Nanobody design against a Helicobacter dihydroneopterin aldolase/epimerase

The target was a Helicobacter protein containing a dihydroneopterin aldolase/epimerase domain. The site was a mostly helical surface on which charged side chains surrounded a few nonpolar ones. Every structure and outcome described here came from a structure prediction model, and binding was never measured.

Target sequence: MKTKQGVHIHNLVFEAILGILEFERLKPQKISVNLDLFYTQLPNKVYLDYMEIQELIQKMMQENQYLLIEDALKDLSHALKTRYKEITELYLKISKLEISPNSQVGASVKIRYESNL

Starting nanobody: QVQLQESGGGLVQPGGSLRLSCAASGLTSPLYVIGWFRQAPGKEREFVAMILWGFDIIDYADSVKGRFTISRDNGKNTVYLQMDSLKPEDTAVYYCAAANPPLTSAYRPEAYNSWGQGTQVTVSS

The two are predicted to dock like this:
Amino acid sequence: MKTKQGVHIHNLVFEAILGILEFERLKPQKISVNLDLFYTQLPNKVYLDYMEIQELIQKMMQENQYLLIEDALKDLSHALKTRYKEITELYLKISKLEISPNSQVGASVKIRYESNL
Amino acid sequence: QVQLQESGGGLVQPGGSLRLSCAASGLTSPLYVIGWFRQAPGKEREFVAMILWGFDIIDYADSVKGRFTISRDNGKNTVYLQMDSLKPEDTAVYYCAAANPPLTSAYRPEAYNSWGQGTQVTVSS
């Protein structure tokens, strides 16, 4: 029997270089990442390791110094799907926590992967 | 910096196998990508396979999927390309390359700043 399982990482907060503004290129800023993904669990296969997923996200955000949030969304979603072929859909949101005094602003992607036979 | 050395090329008949090695030094991040590229005479370098070092993220060009397998040996800082069911169309100089690019860019040779000298693979009947 196969099942549809979810991995949820919410309010993952850390500092990273992100954005196109001059001050954003010079100093890390506090960001949050929220991920919801779903995958097909096959018999005799292990569950996806949410700690590995969290580590990958944080390392990529901190080392790649993305210009646009949208670039980060593309790169992270690609990395996750390439690592875990069984992912059927994901939602990923990246927010800048300090750029606006009265709001948190960000961008997100929602992807549904089609099965190809 | 990162230094790379390929080995294992040679002459084989169609349907044969070879295993290429890429010895790497200077990998300081789990986000380094090691890529294999190939260049046939008169053609541009083309993507063959890649591995993101610390996270087992692996991808292949469609033309080699199912026939080639990339792997690594953590103890030796070596990446392997096992090439099975070789065809004459696989004849090329094979290069390993390294960089820390965004992963979406890792399919293009321009994203890599360290290259080996290449090893010749010839598949002929």
């Amino acid at each position: 029997m196969k099942t549809k399982q979810g991995v949820h990482i919410h309010n993952l907060v850390f500092e990273a270089i992100l954005g196109i503004l001059e001050f954003e290129r010079l100093k890390p800023q506090k960001i949050s990442v929220n991920l919801d993904l779903f995958y097909t669990q096959l018999p005799n296969k292990v569950y996806l390791d949410y700690m590995e997923i969290q580590e990958l996200i944080q390392k990529m955000m901190q080392e790649n110094q993305y210009l646009l949030i949208e670039d980060a969304l593309k790169d992270l979603s690609h990395a996750l799907k390439t690592r875990y072929k069984e992912i059927t859909e994901l939602y990923l949101k990246i927010s800048k926590l300090e750029i606006s005094p009265n709001s948190q602003v960000g961008a997100s992607v929602k992807i549904r992967y089609e099965s190809n036979l | 910096q990162v230094q790379l050395q390929e080995s294992g090329g040679g002459l084989v008949q169609p349907g044969g196998s070879l295993r290429l090695s890429c010895a790497a030094s200077g990998l300081t991040s789990p986000l380094y990508v090691i890529g294999w590229f190939r260049q046939a005479p008169g053609k541009e370098r083309e993507f063959v396979a890649m591995i993101l070092w610390g996270f087992d993220i692996i991808d292949y060009a469609d033309s080699v999927k199912g026939r080639f397998t990339i792997s690594r040996d953590n103890g030796k800082n070596t990446v392997y390309l096992q090439m099975d069911s070789l065809k004459p169309e696989d004849t090329a100089v094979y290069y390993c390359a390294a960089a820390n690019p965004p992963l979406t860019s890792a399919y293009r040779p321009e994203a890599y700043n360290s290259w080996g000298q290449g090893t010749q693979v010839t598949v002929s009947s």

Residues are numbered sequentially along each chain, not by an antibody scheme. Each trial was made on, and compared with, the best design so far, called the reference.

Trial 1 changed aspartate 56 to tyrosine in CDR2 and tyrosine 107 to tryptophan in CDR3. Asp56 had grazed the target's Arg83, while Tyr107 had packed against and hydrogen-bonded to its His78. The pair was computed to be strongly unfavorable. No reliable pose emerged. Losing the tyrosine hydroxyl or adding bulk at either position could have been responsible.

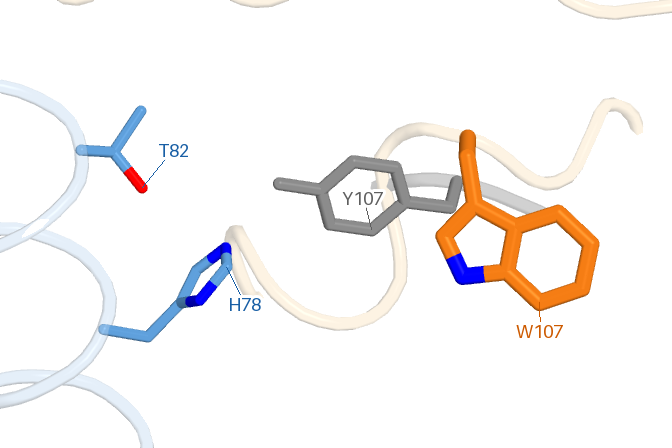
Tyrosine 107 to tryptophan near the target's His78 and Thr82, with the old side chain gray, the new one orange and target residues blue. Only one of the repeated predictions is pictured each time, with dashes for its possible hydrogen bonds; the text goes by what most predictions agree on, which may be fewer bonds.

Trial 2 combined isoleucine 57 to glutamate in CDR2 with threonine 104 to asparagine in CDR3. Ile57 had rested on the target's Leu56, Ala79, Thr82 and Arg83. Thr104 had touched His78 and made a backbone hydrogen bond to Asp75. The computed effect was very unfavorable, leaving the binder's placement uncertain. A carboxylate probably suited the largely nonpolar patch poorly, though the asparagine may also have contributed.

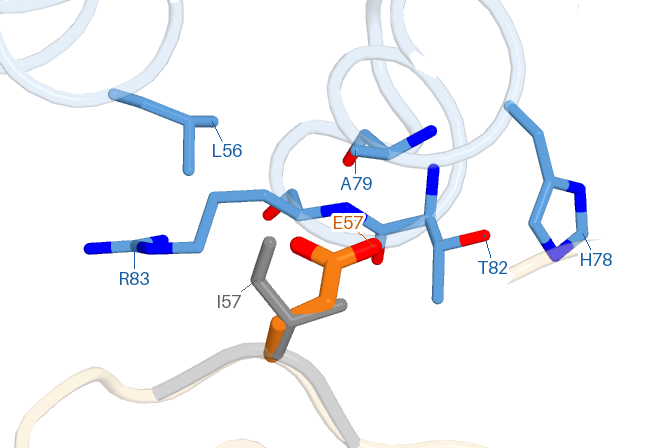
Isoleucine 57 to glutamate, overlaid on the reference pose, near the target's Leu56, Ala79, Thr82 and Arg83.

Trial 3 made a single edit, threonine 104 to aspartate, at the same contact with the target's Asp75 and His78. This was computed to be highly unfavorable. No dependable complex was predicted, plausibly because the new negative charge repelled Asp75.

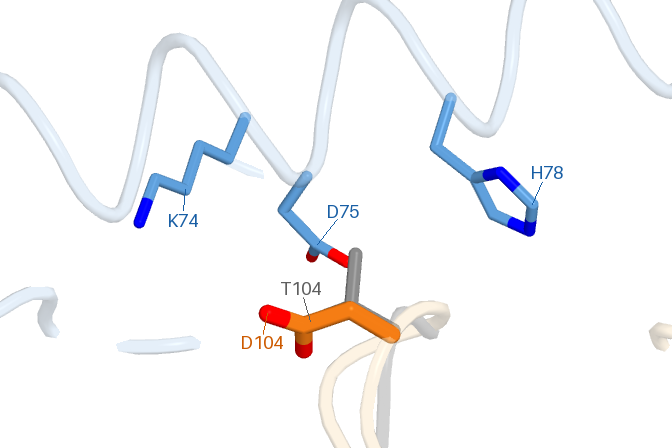
Threonine 104 to aspartate, overlaid on the reference pose, near the target's Lys74, Asp75 and His78.

In trial 4, the CDR3 edits were leucine 103 to threonine and tyrosine 107 to aspartate. Both original residues had packed on the target's His78, and Leu103 had also touched Ala79 and bonded to Asp75 through its backbone. The outcome was computed to be sharply unfavorable, with no trustworthy pose. Two smaller, more polar side chains likely left His78 poorly covered.

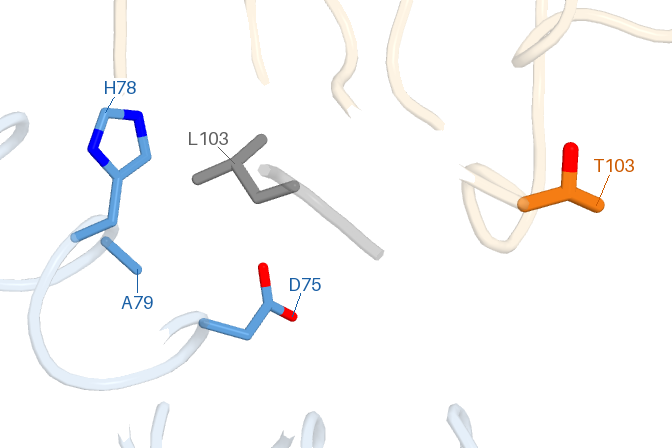
Leucine 103 to threonine, overlaid on the reference pose, near the target's Asp75, His78 and Ala79.

Trial 5 paired asparagine 100 to aspartate with threonine 104 to aspartate. Asn100, in CDR3, had brushed the target's Glu63 and Asn64, and Thr104 had lain against Asp75 and His78. Together they were computed to be very unfavorable, and the pose was unresolved. Asp104 had done as much alone, so little could be learned about Asp100.

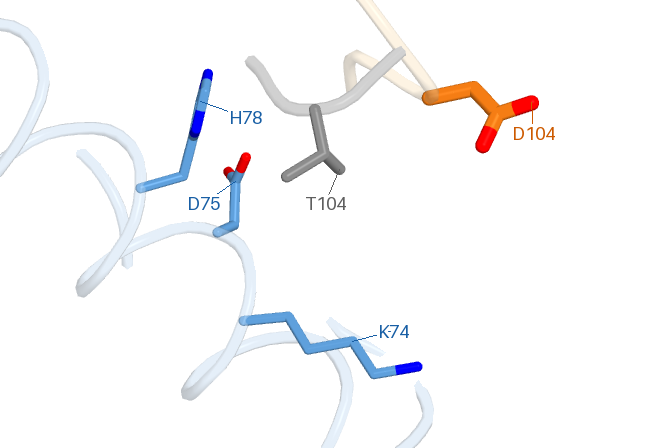
Threonine 104 to aspartate in the double variant, overlaid on the reference pose, beside the target's Asp75 and His78.

Trial 6 took proline 102 to arginine and threonine 104 to tryptophan. The proline, also in CDR3, had only skimmed the target's Asp75, to which the threonine's backbone bonded. The change was computed to be unfavorable. Arg102 packed on Tyr66 and Asp75, and Trp104 on Lys74, Asp75 and His78, but the backbone bond at 104 disappeared and the binder's Leu103 lost His78. The bulkier residues may have displaced the loop.

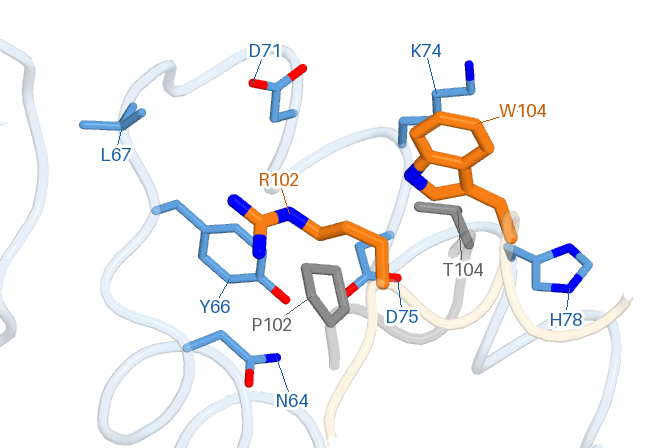
Threonine 104 to tryptophan and proline 102 to arginine near the target's Tyr66, Lys74, Asp75 and His78.

Trial 7 changed phenylalanine 55 to serine in CDR2. Phe55 had lain across the target's Glu55, Leu56 and Lys59, with a backbone hydrogen bond to Arg83. The edit was computed to be strongly unfavorable and gave no credible pose. Serine presumably could not replace the ring's broad contact with the helix.

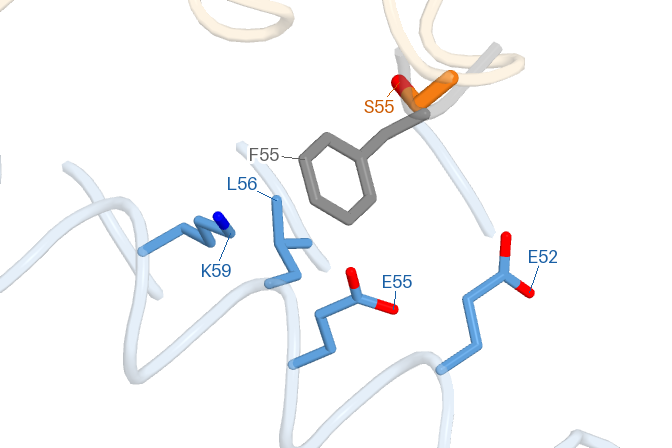
Phenylalanine 55 to serine, overlaid on the reference pose, near the target's Glu52, Glu55, Leu56 and Lys59.

Trial 8 made two CDR2 edits, leucine 52 to phenylalanine and isoleucine 57 to valine. Leu52 had scarcely reached the target's Leu56, whereas Ile57 had packed on Leu56, Ala79, Thr82 and Arg83. The pair was computed to be favorable and became the reference. Phe52 now packed on Leu56, and Val57 kept Thr82 and Arg83. The binder also gained hydrogen bonds from the Ile58 backbone to the target's Lys85 and from Thr104 to Asp75. The smaller valine may have made room for the ring, although neither edit was tested alone.

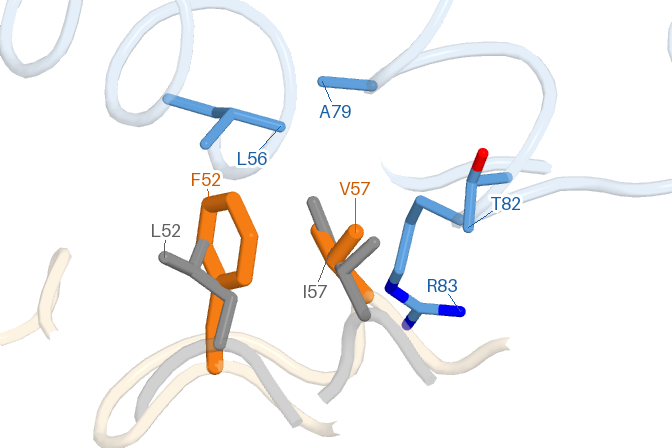
Isoleucine 57 to valine and leucine 52 to phenylalanine near the target's Leu56, Ala79, Thr82 and Arg83.

Trial 9 introduced leucine 103 to lysine and tyrosine 107 to phenylalanine. Leu103 had covered the target's His78 and Ala79, and Tyr107 had hydrogen-bonded to His78. The result was computed to be heavily unfavorable, without a reliable pose. A charge at a nonpolar contact, the missing hydroxyl, or both could explain it.

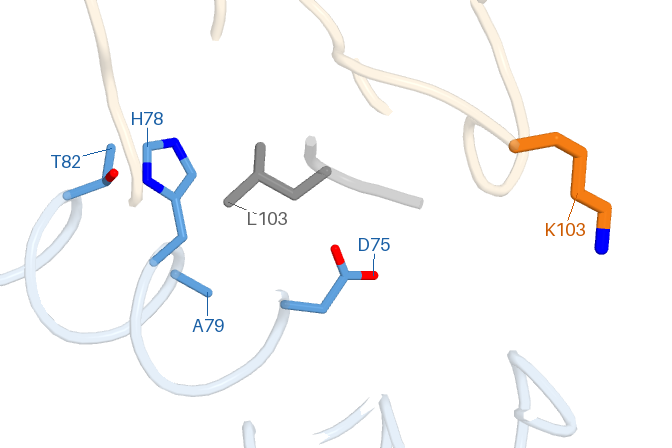
Leucine 103 to lysine, overlaid on the reference pose, near the target's Asp75, His78, Ala79 and Thr82.

Trial 10 changed methionine 50 to threonine and aspartate 59 to glutamine in CDR2. Met50 had lightly touched the target's Thr82, and Asp59 had packed against it. These edits were computed to be very unfavorable, and the binder could not be placed with confidence. Such modest contacts did not explain so large an effect.

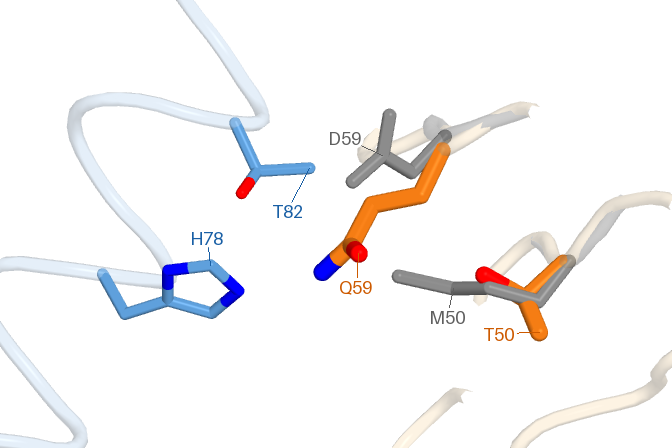
Aspartate 59 to glutamine and methionine 50 to threonine, overlaid on the reference pose, near the target's His78 and Thr82.

Trial 11 joined leucine 31 to alanine in CDR1 with leucine 103 to serine. Leu31 had sat against the target's Lys59, Met60 and Glu63, and Leu103 against His78 and Ala79. The combination was computed to be strongly unfavorable, yielding no dependable pose. It probably stripped nonpolar packing from two parts of the site at once.

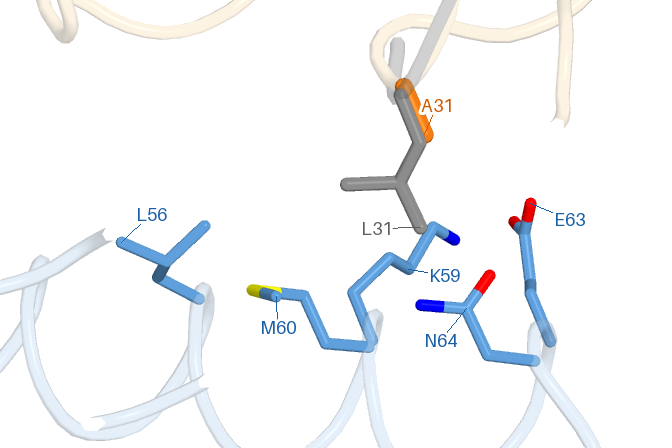
Leucine 31 to alanine, overlaid on the reference pose, near the target's Lys59, Met60 and Glu63.

In trial 12, the edits were phenylalanine 55 to leucine and isoleucine 58 to aspartate. In this reference, Phe55 had packed on the target's Glu52, Glu55 and Leu56, and the Ile58 backbone had bonded to Lys85. The computed outcome was highly unfavorable, with the pose uncertain. As with serine, losing the ring may have mattered, but aspartate could also have disturbed CDR2.

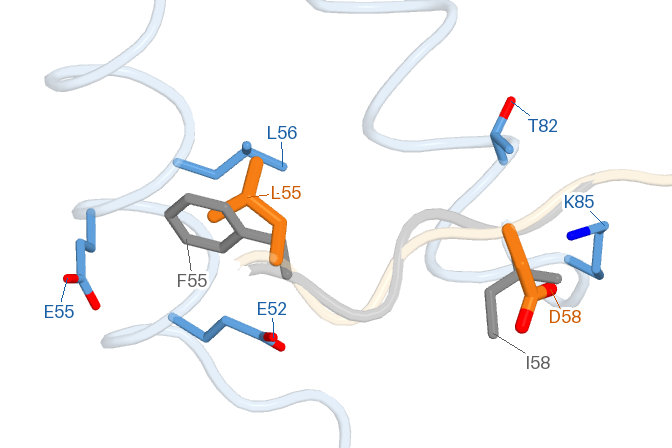
Phenylalanine 55 to leucine and isoleucine 58 to aspartate, overlaid on the reference pose, near the target's Glu52, Glu55, Leu56 and Lys85.

Trial 13 combined valine 57 to isoleucine with asparagine 100 to lysine. Val57 had contacted the target's Thr82 and Arg83, and Asn100 had grazed Glu63 and Asn64. This was computed to be sharply unfavorable, and no credible pose resulted. Isoleucine had been tolerated in the starting design, so either it now crowded the binder's Phe52 or the lysine fitted poorly.

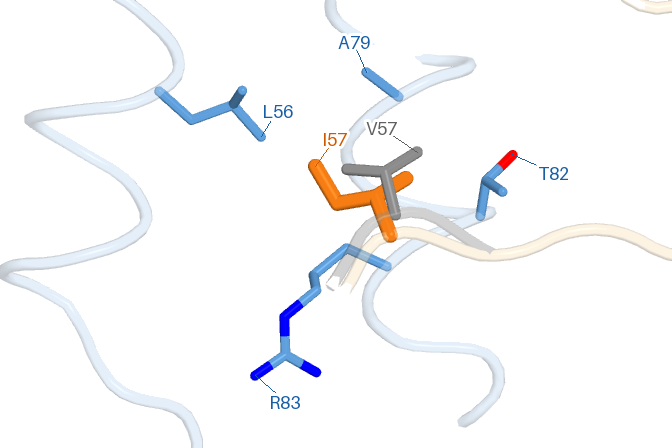
Valine 57 to isoleucine, overlaid on the reference pose, near the target's Leu56, Ala79, Thr82 and Arg83.

Trial 14 changed leucine 31 to isoleucine and threonine 104 to valine. Leu31 had packed on the target's Lys59, Met60 and Glu63. Thr104 had touched Lys74 and bonded to Asp75 through both backbone and side chain. The edits were computed to be favorable, and both entered the reference. Ile31 kept the same partners. Val104 gave up the side-chain bond but retained the backbone one and packed on Lys74, Asp75 and His78, while the binder's Val57 gained Leu56. Closer nonpolar packing may have outweighed the lost bond, though the credit could not be divided.

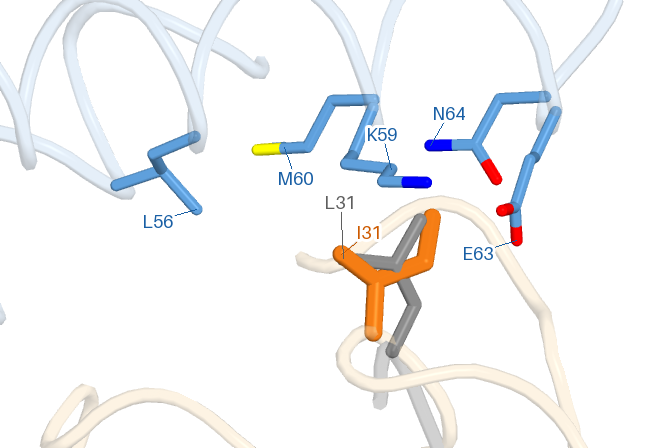
Leucine 31 to isoleucine near the target's Leu56, Lys59, Met60 and Glu63.

Trial 15 changed proline 101 to leucine in CDR3, where the proline had just brushed the target's Asn64. The edit was computed to be favorable and was kept. Leu101 made equally little contact, but the neighboring Pro102 now packed on the target's Asn64 and Tyr66. The benefit was probably indirect, with a less constrained backbone letting the loop settle.

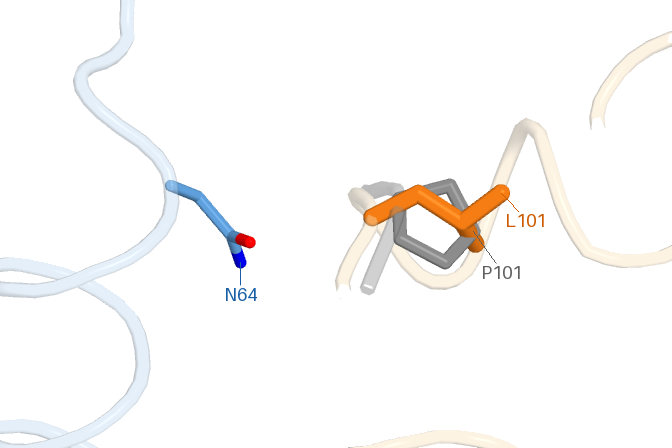
Proline 101 to leucine beside the target's Asn64.

The best design overall carried Ile31, Phe52, Val57, Leu101 and Val104. It was computed to be far more favorable than the start, with a confidently predicted interface.

Final nanobody: QVQLQESGGGLVQPGGSLRLSCAASGLTSPIYVIGWFRQAPGKEREFVAMIFWGFDVIDYADSVKGRFTISRDNGKNTVYLQMDSLKPEDTAVYYCAAANLPLVSAYRPEAYNSWGQGTQVTVSS

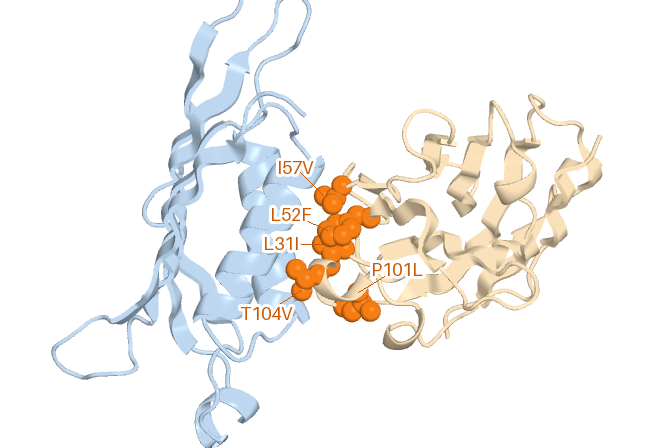
The final complex, with the target pale blue, the binder pale orange and side chains that differ from the start as orange spheres.

For this target, the predictions favored nonpolar packing edged by hydrogen bonds. On the binder, that meant a branched aliphatic residue at 31 against the target's Lys59, Met60 and Glu63, aromatic rings at 52 and 55 around its Leu56, and a compact valine at 57 against Leu56, Thr82 and Arg83. In CDR3 they favored leucine over proline at 101, Pro102 against the target's Asn64 and Tyr66, and Leu103 and Val104 on its His78 with their backbone bonds to Asp75 intact. The binder's Tyr107 also hydrogen-bonded to His78, and its Ser29 and Asn100 to Glu63.

The clearest things to avoid, each tested alone, were aspartate at binder position 104 and serine at 55. Paired edits suggested, less firmly, avoiding polar or charged residues at 57 and 103, a small residue at 31, bulky ones at 102 and 104, and replacement of Tyr107.